Nanobody variants against a Nitrososphaeria response regulator

The target was a response regulator from Nitrososphaeria: MNTIMKVLIVDDNQDITGLLSKFLKAKGFENVVTNDPRDGLERIKEENYDVVLLDISMPEMSGIDIIQTLEREKILKDQKIVIFSATAFTTSQINDLLKKEGIQGCLKKPIQLNELLTAITS

The starting nanobody, numbered sequentially along its chain, was: EVQLVESGGGLVQPGRSLTLSCAASGFLDDEYIYGWYRQAPGKQRELVAAIFGTVLYYADSVKGRFTISRDNAKNSIYLQMNSLRPEDTALYYCARSLFYGRLEDMVWGQGTQVTVSS

Structure prediction before any mutation:
């Protein structure tokens, strides 16, 4: 029985993802960080992760573009994605994303630790 | 609201050591990240070290030379700075944040000056 969850973190902020990676490792999760949304998309398509933490606030190739691509390719429903959102996204925009099969939940920035752990382990 | 007060800065010679202290007005809470930032003249403020529960983070520029620690009984965070270099010269700030906190969401101290020079 595999008791170690593997988490992919897709977020362009290197300092924050570095800290998050060390925190998740200390809590017993294997994890991979990518600071490049294109690399993140490729990893989701080619590899198996128990949970994907996806920042939808990333510029250029946004996290929304990743979600839309996964949906077009009919891969999204097989994922467990927890999105990180900035305050700039409206409640309606977030609710539309949450309706999609494969989107497990949303954490608003700044992210509280207990909410993050709950989202990963649900 | 919590307040943070730094102390321990000063003028030191290269290669020497210095310990910075940050006293919080309330209990240290494991839901928050406590960290040291620094700002050199003409530079942006940068994260130097952080402690989050039992998890430690260091910027590459200070790994192996600086150590962050906390003392819950004293509501204090420390930065032990060894092998100091002129490029460590900066105003050092203690800060409390949530994960992915923006500057406006952070609690900052007033800063303590560290100057490393001959």

All structures and outcomes below are predictions from a structural model, and none was verified by measurement.

With tryptophan in place of Tyr100 in the binder's CDR3, the predicted interaction was undermined. The edit enlarged the aromatic side chain and removed its hydroxyl. Neither version could be placed reliably on the target, so no contact explained the loss. The starting design remained the current lead.

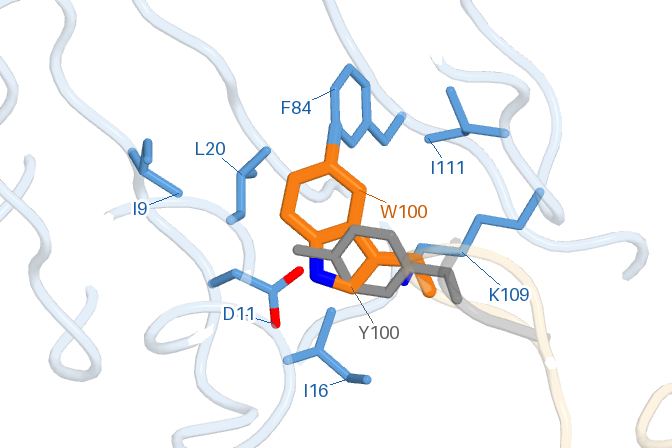
Tryptophan (orange) in place of binder Tyr100 (gray), with target residues in blue, including Asp11, Ile16, Phe84 and Lys109. The close-ups each come from a single predicted structure, whose polar contacts are dashed; some don't hold up in repeat predictions, and the text doesn't count them.

Tryptophan in place of Leu98, together with aspartate in place of Phe99, was predicted to be unfavorable for binding. CDR3 gained bulk at one position and a negative charge at the next. The binding mode stayed uncertain, and the cost could not be assigned to either edit.

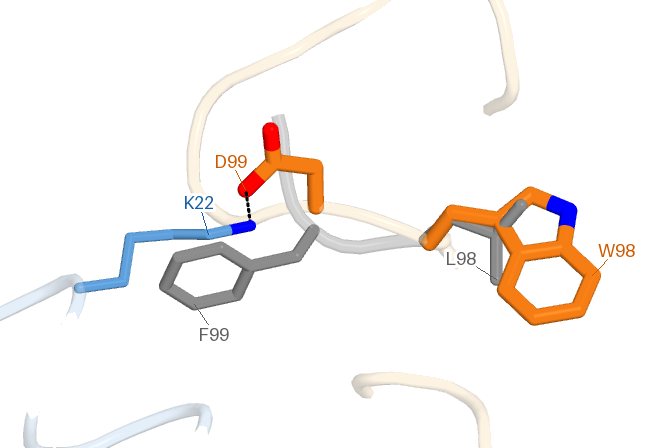
Tryptophan and aspartate in place of binder Leu98 and Phe99, with target Lys22 and the old binder overlaid on the new pose.

Modelled binding with serine in place of Leu98 worsened. This CDR3 edit exchanged a branched hydrophobic side chain for a small polar one. Losing nonpolar surface may have mattered, but there was no dependable complex in which to check.

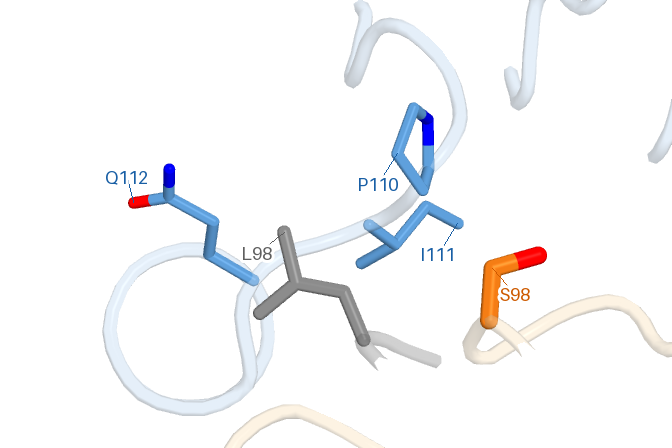
Serine in place of binder Leu98, beside target Pro110, Ile111 and Gln112.

Benchmarked against the current lead, the design with leucine in place of Ile33 and glutamine in place of Val55 ranked lower for predicted binding. The first edit moved a side-chain branch in CDR1, and the second made a CDR2 residue longer and polar. Their effects could not be separated or traced to contacts.

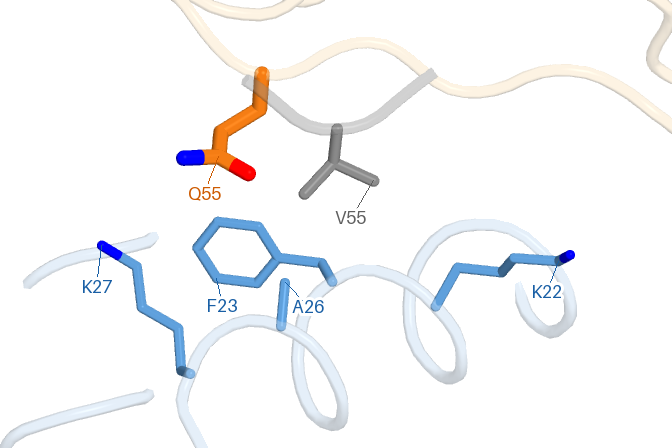
Glutamine in place of binder Val55, with target Lys22, Phe23, Ala26 and Lys27.

Due to isoleucine in place of Tyr57, the computed interaction was weakened. CDR2 lost both a flat ring and a hydroxyl able to form hydrogen bonds. With the binder's placement unresolved, it was unclear which mattered.

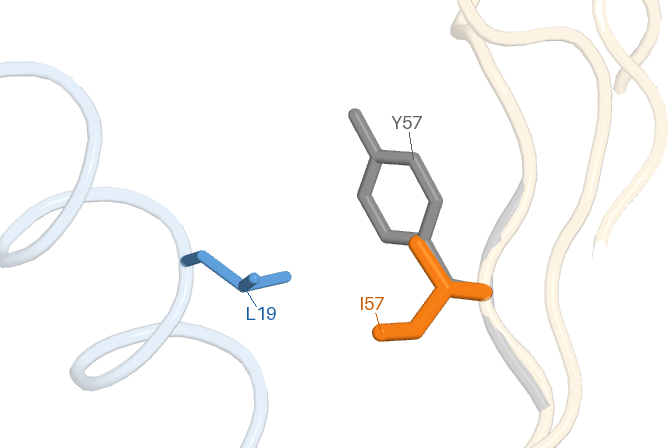
Isoleucine in place of binder Tyr57 near target Leu19, with the old binder superposed on the new pose.

Aspartate in place of Glu31, combined with lysine in place of Asp105, was unfavorable for modelled binding. One edit shortened an acidic side chain in CDR1, while the other reversed a charge in CDR3. No trustworthy pose emerged to show which was responsible.

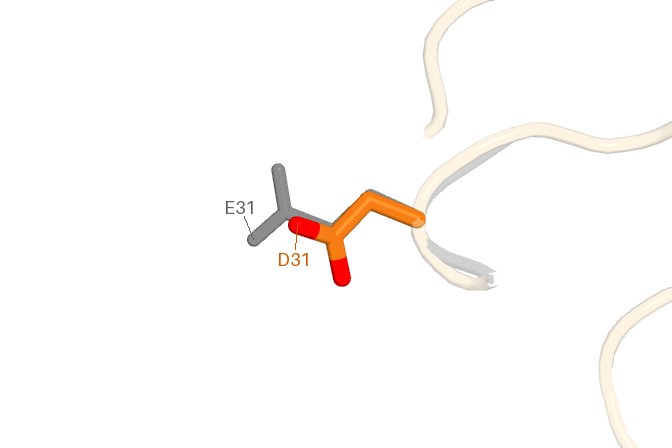
Aspartate in place of binder Glu31, with the old binder overlaid on the new pose and no target residue near enough to draw.

Predicted binding with arginine in place of Tyr100 worsened. A flexible cation had now fared poorly at this CDR3 position, as had a larger ring. That suggested a preference for tyrosine's shape or hydroxyl, although the complex was still too uncertain to confirm it.

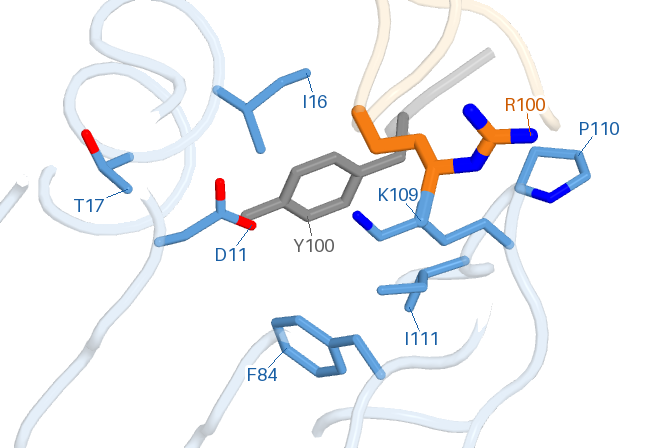
Arginine in place of binder Tyr100, among target residues including Asp11, Ile16, Phe84 and Lys109.

Compared with the current lead, the design with arginine in place of Gly101 ranked lower for computed binding. The edit put a long, positively charged side chain at a CDR3 position that had carried none. The binder again had no settled orientation, leaving the cause open.

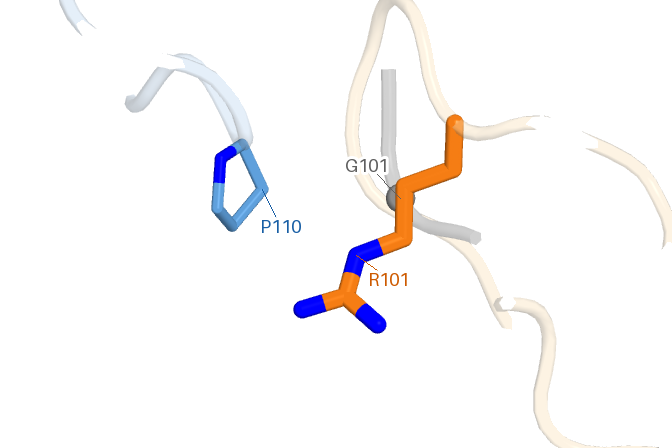
Arginine in place of binder Gly101, beside target Pro110.

Due to tyrosine in place of Phe99, the modelled interaction was undermined. The only addition was a hydroxyl on the CDR3 ring. The position may have disfavored extra polarity or length, but no reliable contacts were available to support either reading.

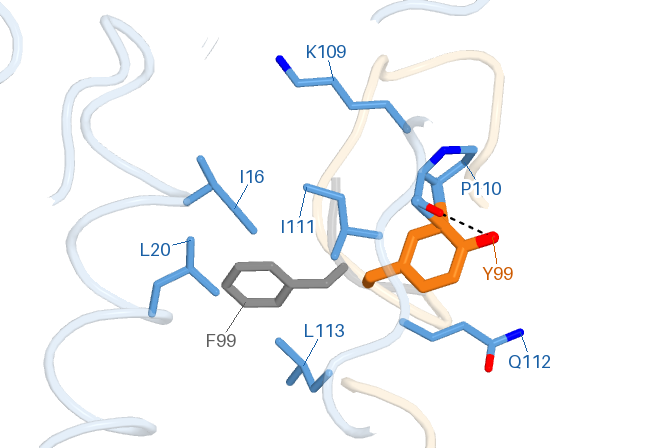
Tyrosine in place of binder Phe99, with target residues including Ile16, Leu20, Ile111 and Leu113.

Serine in place of Glu31 was about neutral for predicted binding. Removing the charge and shortening this CDR1 side chain made little difference, though neither design had a well-defined position on the target. The starting design stayed the current lead, with none of the edits so far retained.

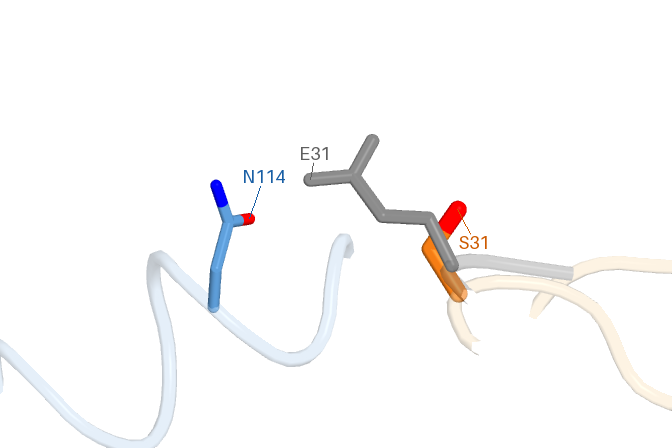
Serine in place of binder Glu31, near target Asn114.

Predicted binding with glutamine in place of Gly101 improved greatly. Where the glycine version had lacked a clear binding mode, this design adopted a defined one, with Gln101 of CDR3 resting against Pro110 in a target loop. Glutamine may have supplied packing surface while restraining a flexible backbone. Since arginine had done worse here, simply adding a side chain was not enough, and glutamine's neutrality or shorter reach probably mattered. This design became the current lead.

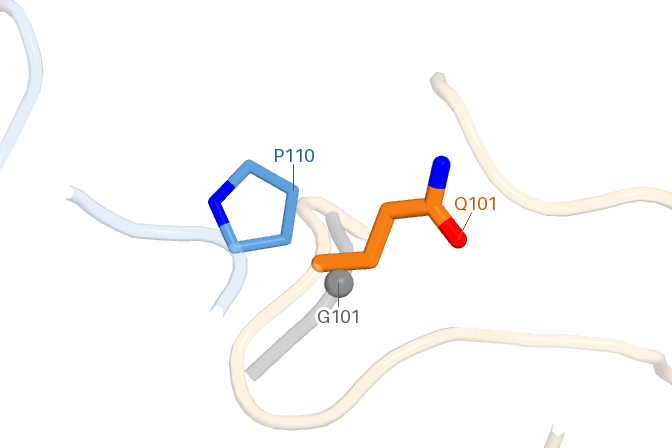
Glutamine in place of binder Gly101, beside target Pro110.

Benchmarked against the current lead, the design with arginine in place of Phe99 ranked far lower for modelled binding. The binder's Phe99 had nestled against Ile16, Leu19 and Leu20 on a target helix, while its backbone hydrogen-bonded to the backbone of target Ile111. With arginine, the binder could no longer be placed with confidence. Burying a charge among those hydrocarbon side chains was probably too costly, a reading consistent with the earlier loss from the more polar tyrosine. Phe99 stayed.

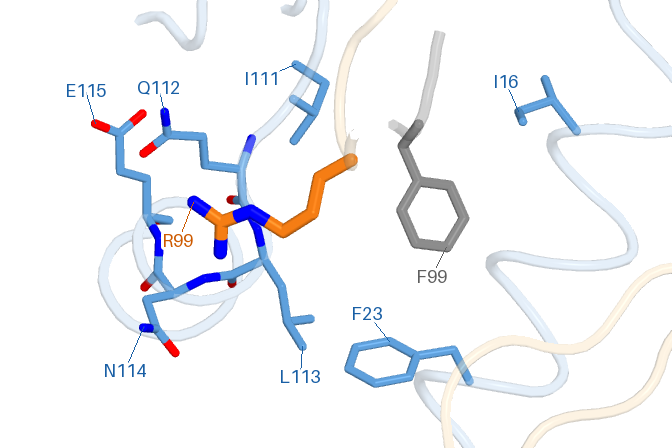
Arginine in place of binder Phe99, overlaid on the earlier design's pose, with target residues including Ile16, Phe23, Ile111 and Leu113.

Due to valine in place of Phe52, the predicted interaction was reinforced. The CDR2 phenylalanine had touched target Phe23 and Leu113, whereas valine lay against target Leu19. Both side chains were hydrophobic, so the gain likely came from fit, with the compact valine perhaps letting CDR2 sit more comfortably against the helix. The edit was carried forward alongside Gln101.

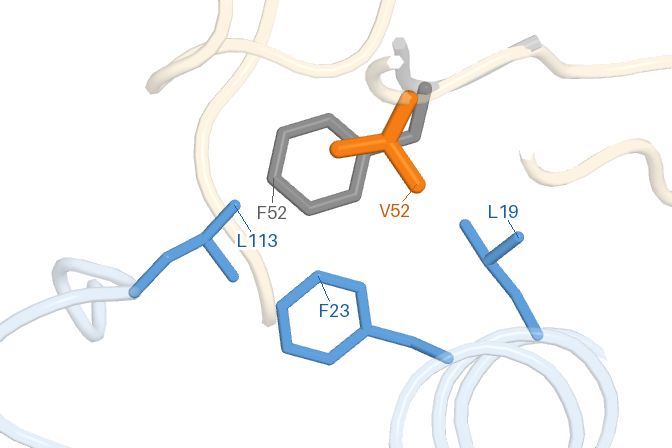
Valine in place of binder Phe52, with target Leu19, Phe23 and Leu113.

Arginine in place of Tyr57 was unfavorable for computed binding. The CDR2 tyrosine had hydrogen-bonded to target Asp15 and lain along the helix over Asp15, Gly18, Leu19 and Lys22. Arginine formed a salt bridge with Asp15 and a hydrogen bond to its backbone, and still touched Asp15 and Leu19. However, the contacts with Gly18 and Lys22 disappeared, as did the one between binder framework residue Leu47 and Asp15. The new charge pair apparently did not repay the loss of the ring's broad coverage, and the edit was dropped.

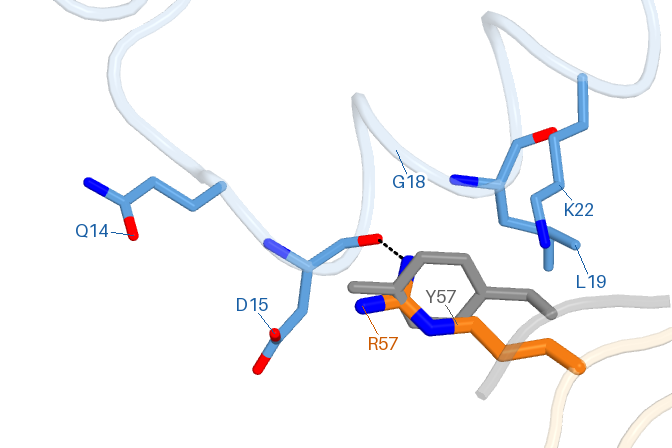
Arginine in place of binder Tyr57, with target Gln14, Asp15, Gly18, Leu19 and Lys22.

Modelled binding with threonine in place of Val55 held at about the same level. Both CDR2 side chains leaned on target Lys22 and Phe23. Threonine has nearly the shape of valine, with a hydroxyl replacing a methyl, so shape seemed to matter more here than a modest change in polarity. The current lead kept Val55.

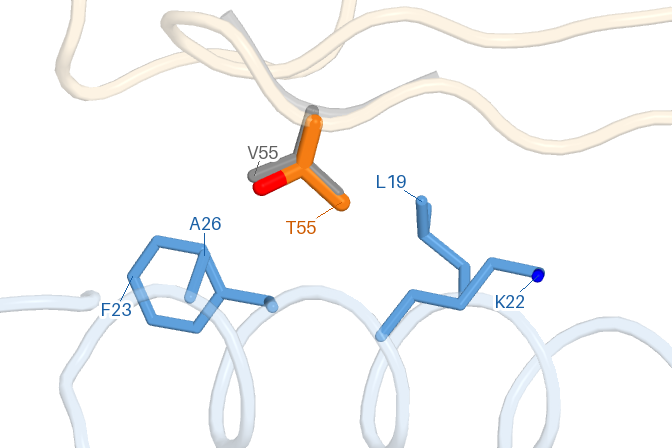
Threonine in place of binder Val55, with target Leu19, Lys22, Phe23 and Ala26.

Set against the current lead, the design with glutamine in place of Gly53 and leucine in place of Phe99 ranked higher for predicted binding. In CDR2, Gly53 had made no persistent contact, while Gln53 reached target Lys27 with a hydrogen bond. In CDR3, Phe99 had been touching target Leu19, Leu20 and Leu113. Leu99 instead met Ile111 and Leu113, and preserved the backbone hydrogen bond with Ile111. The added polar contact, the rearranged hydrophobic packing or both could have produced the gain, since neither edit was tried alone. Both were carried forward.

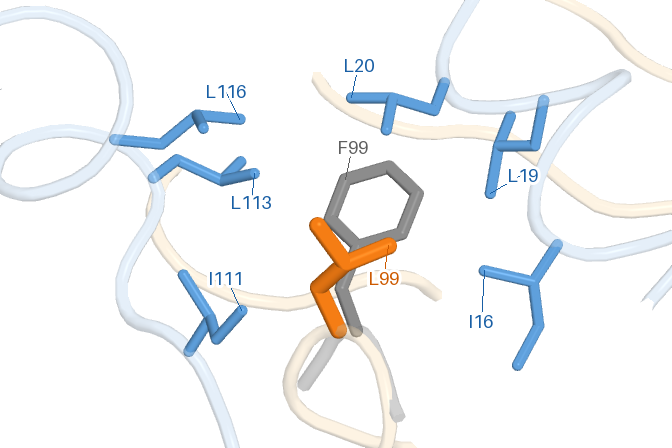
Leucine in place of binder Phe99, with target Ile16, Leu19, Leu20, Ile111, Leu113 and Leu116.

With methionine in place of Ala50 and phenylalanine in place of Gln53, the computed interaction was essentially undisturbed. In CDR2, Ala50 had lacked a lasting contact, and Met50 reached target Leu19. Phe53 gave up the hydrogen bond to target Lys27 and spread over Phe23, Ala26 and Lys27, while binder Leu99 picked up a contact with target Ile16. The extra packing may have only offset the lost hydrogen bond, or the edits may have pulled in opposite directions. Neither was kept.

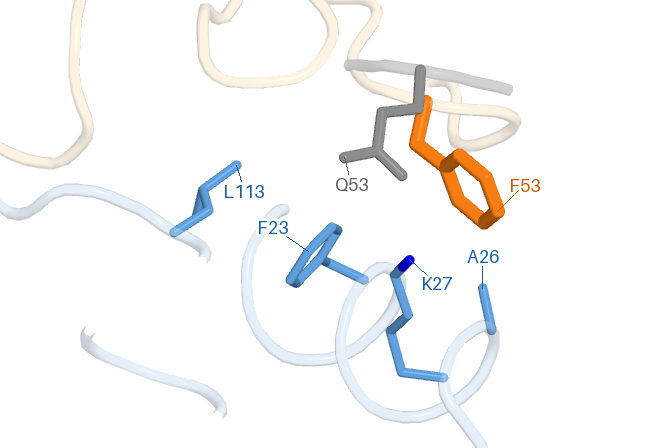
Phenylalanine in place of binder Gln53, with target Phe23, Ala26, Lys27 and Leu113.

The best design overall carried valine in place of Phe52, glutamine in place of Gly53, leucine in place of Phe99 and glutamine in place of Gly101. It ranked far above the start for predicted binding and had a confidently modelled interface. Its sequence was: EVQLVESGGGLVQPGRSLTLSCAASGFLDDEYIYGWYRQAPGKQRELVAAIVQTVLYYADSVKGRFTISRDNAKNSIYLQMNSLRPEDTALYYCARSLLYQRLEDMVWGQGTQVTVSS

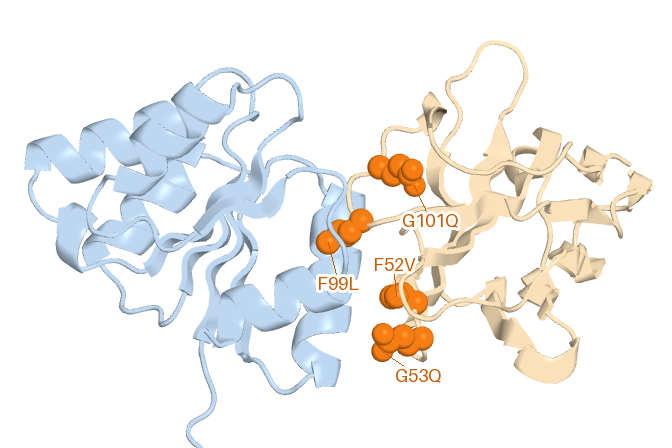
The whole final complex, with the target in pale blue, the binder in pale orange and side chains that differ from the start as orange spheres.

The predictions favored a binder whose CDR3 followed the target loop from Lys109 to Ile111. Binder Leu98 and Gln101 both rested on target Pro110, and the preferred residues were hydrophobic at 98 and neutral glutamine at 101. Position 99 called for a nonpolar side chain, leucine or phenylalanine, with its backbone hydrogen-bonded to target Ile111. In the final complex, binder Tyr100 hydrogen-bonded to target Asp11 and fitted against Ile16, Phe84, Lys109 and Ile111, a mixed site that plausibly suited a ring tipped with a hydroxyl.

Along the target helix from Asp15 to Lys27, the predictions favored tyrosine at binder position 57, compact valine at 52 and a small branched residue at 55. Glutamine at 53 offered target Lys27 a hydrogen-bond partner, though its own contribution was not isolated. Binder Ile33 and Leu47 added packing on target Leu19 and Asp15, respectively. Binder Glu31 hydrogen-bonded to the target backbone at Leu113 and Asn114, although serine had done about as well before a clear pose emerged.

The clearest things to avoid, according to the model, were arginine at the hydrophobic position 99 and trading the Tyr57 ring for a salt bridge. Serine at 98, tyrosine at 99, tryptophan or arginine at 100, arginine at 101 and isoleucine at 57 were also disfavored, but only in designs whose placement was uncertain. Extra hydrophobic bulk in CDR2 brought no predicted advantage.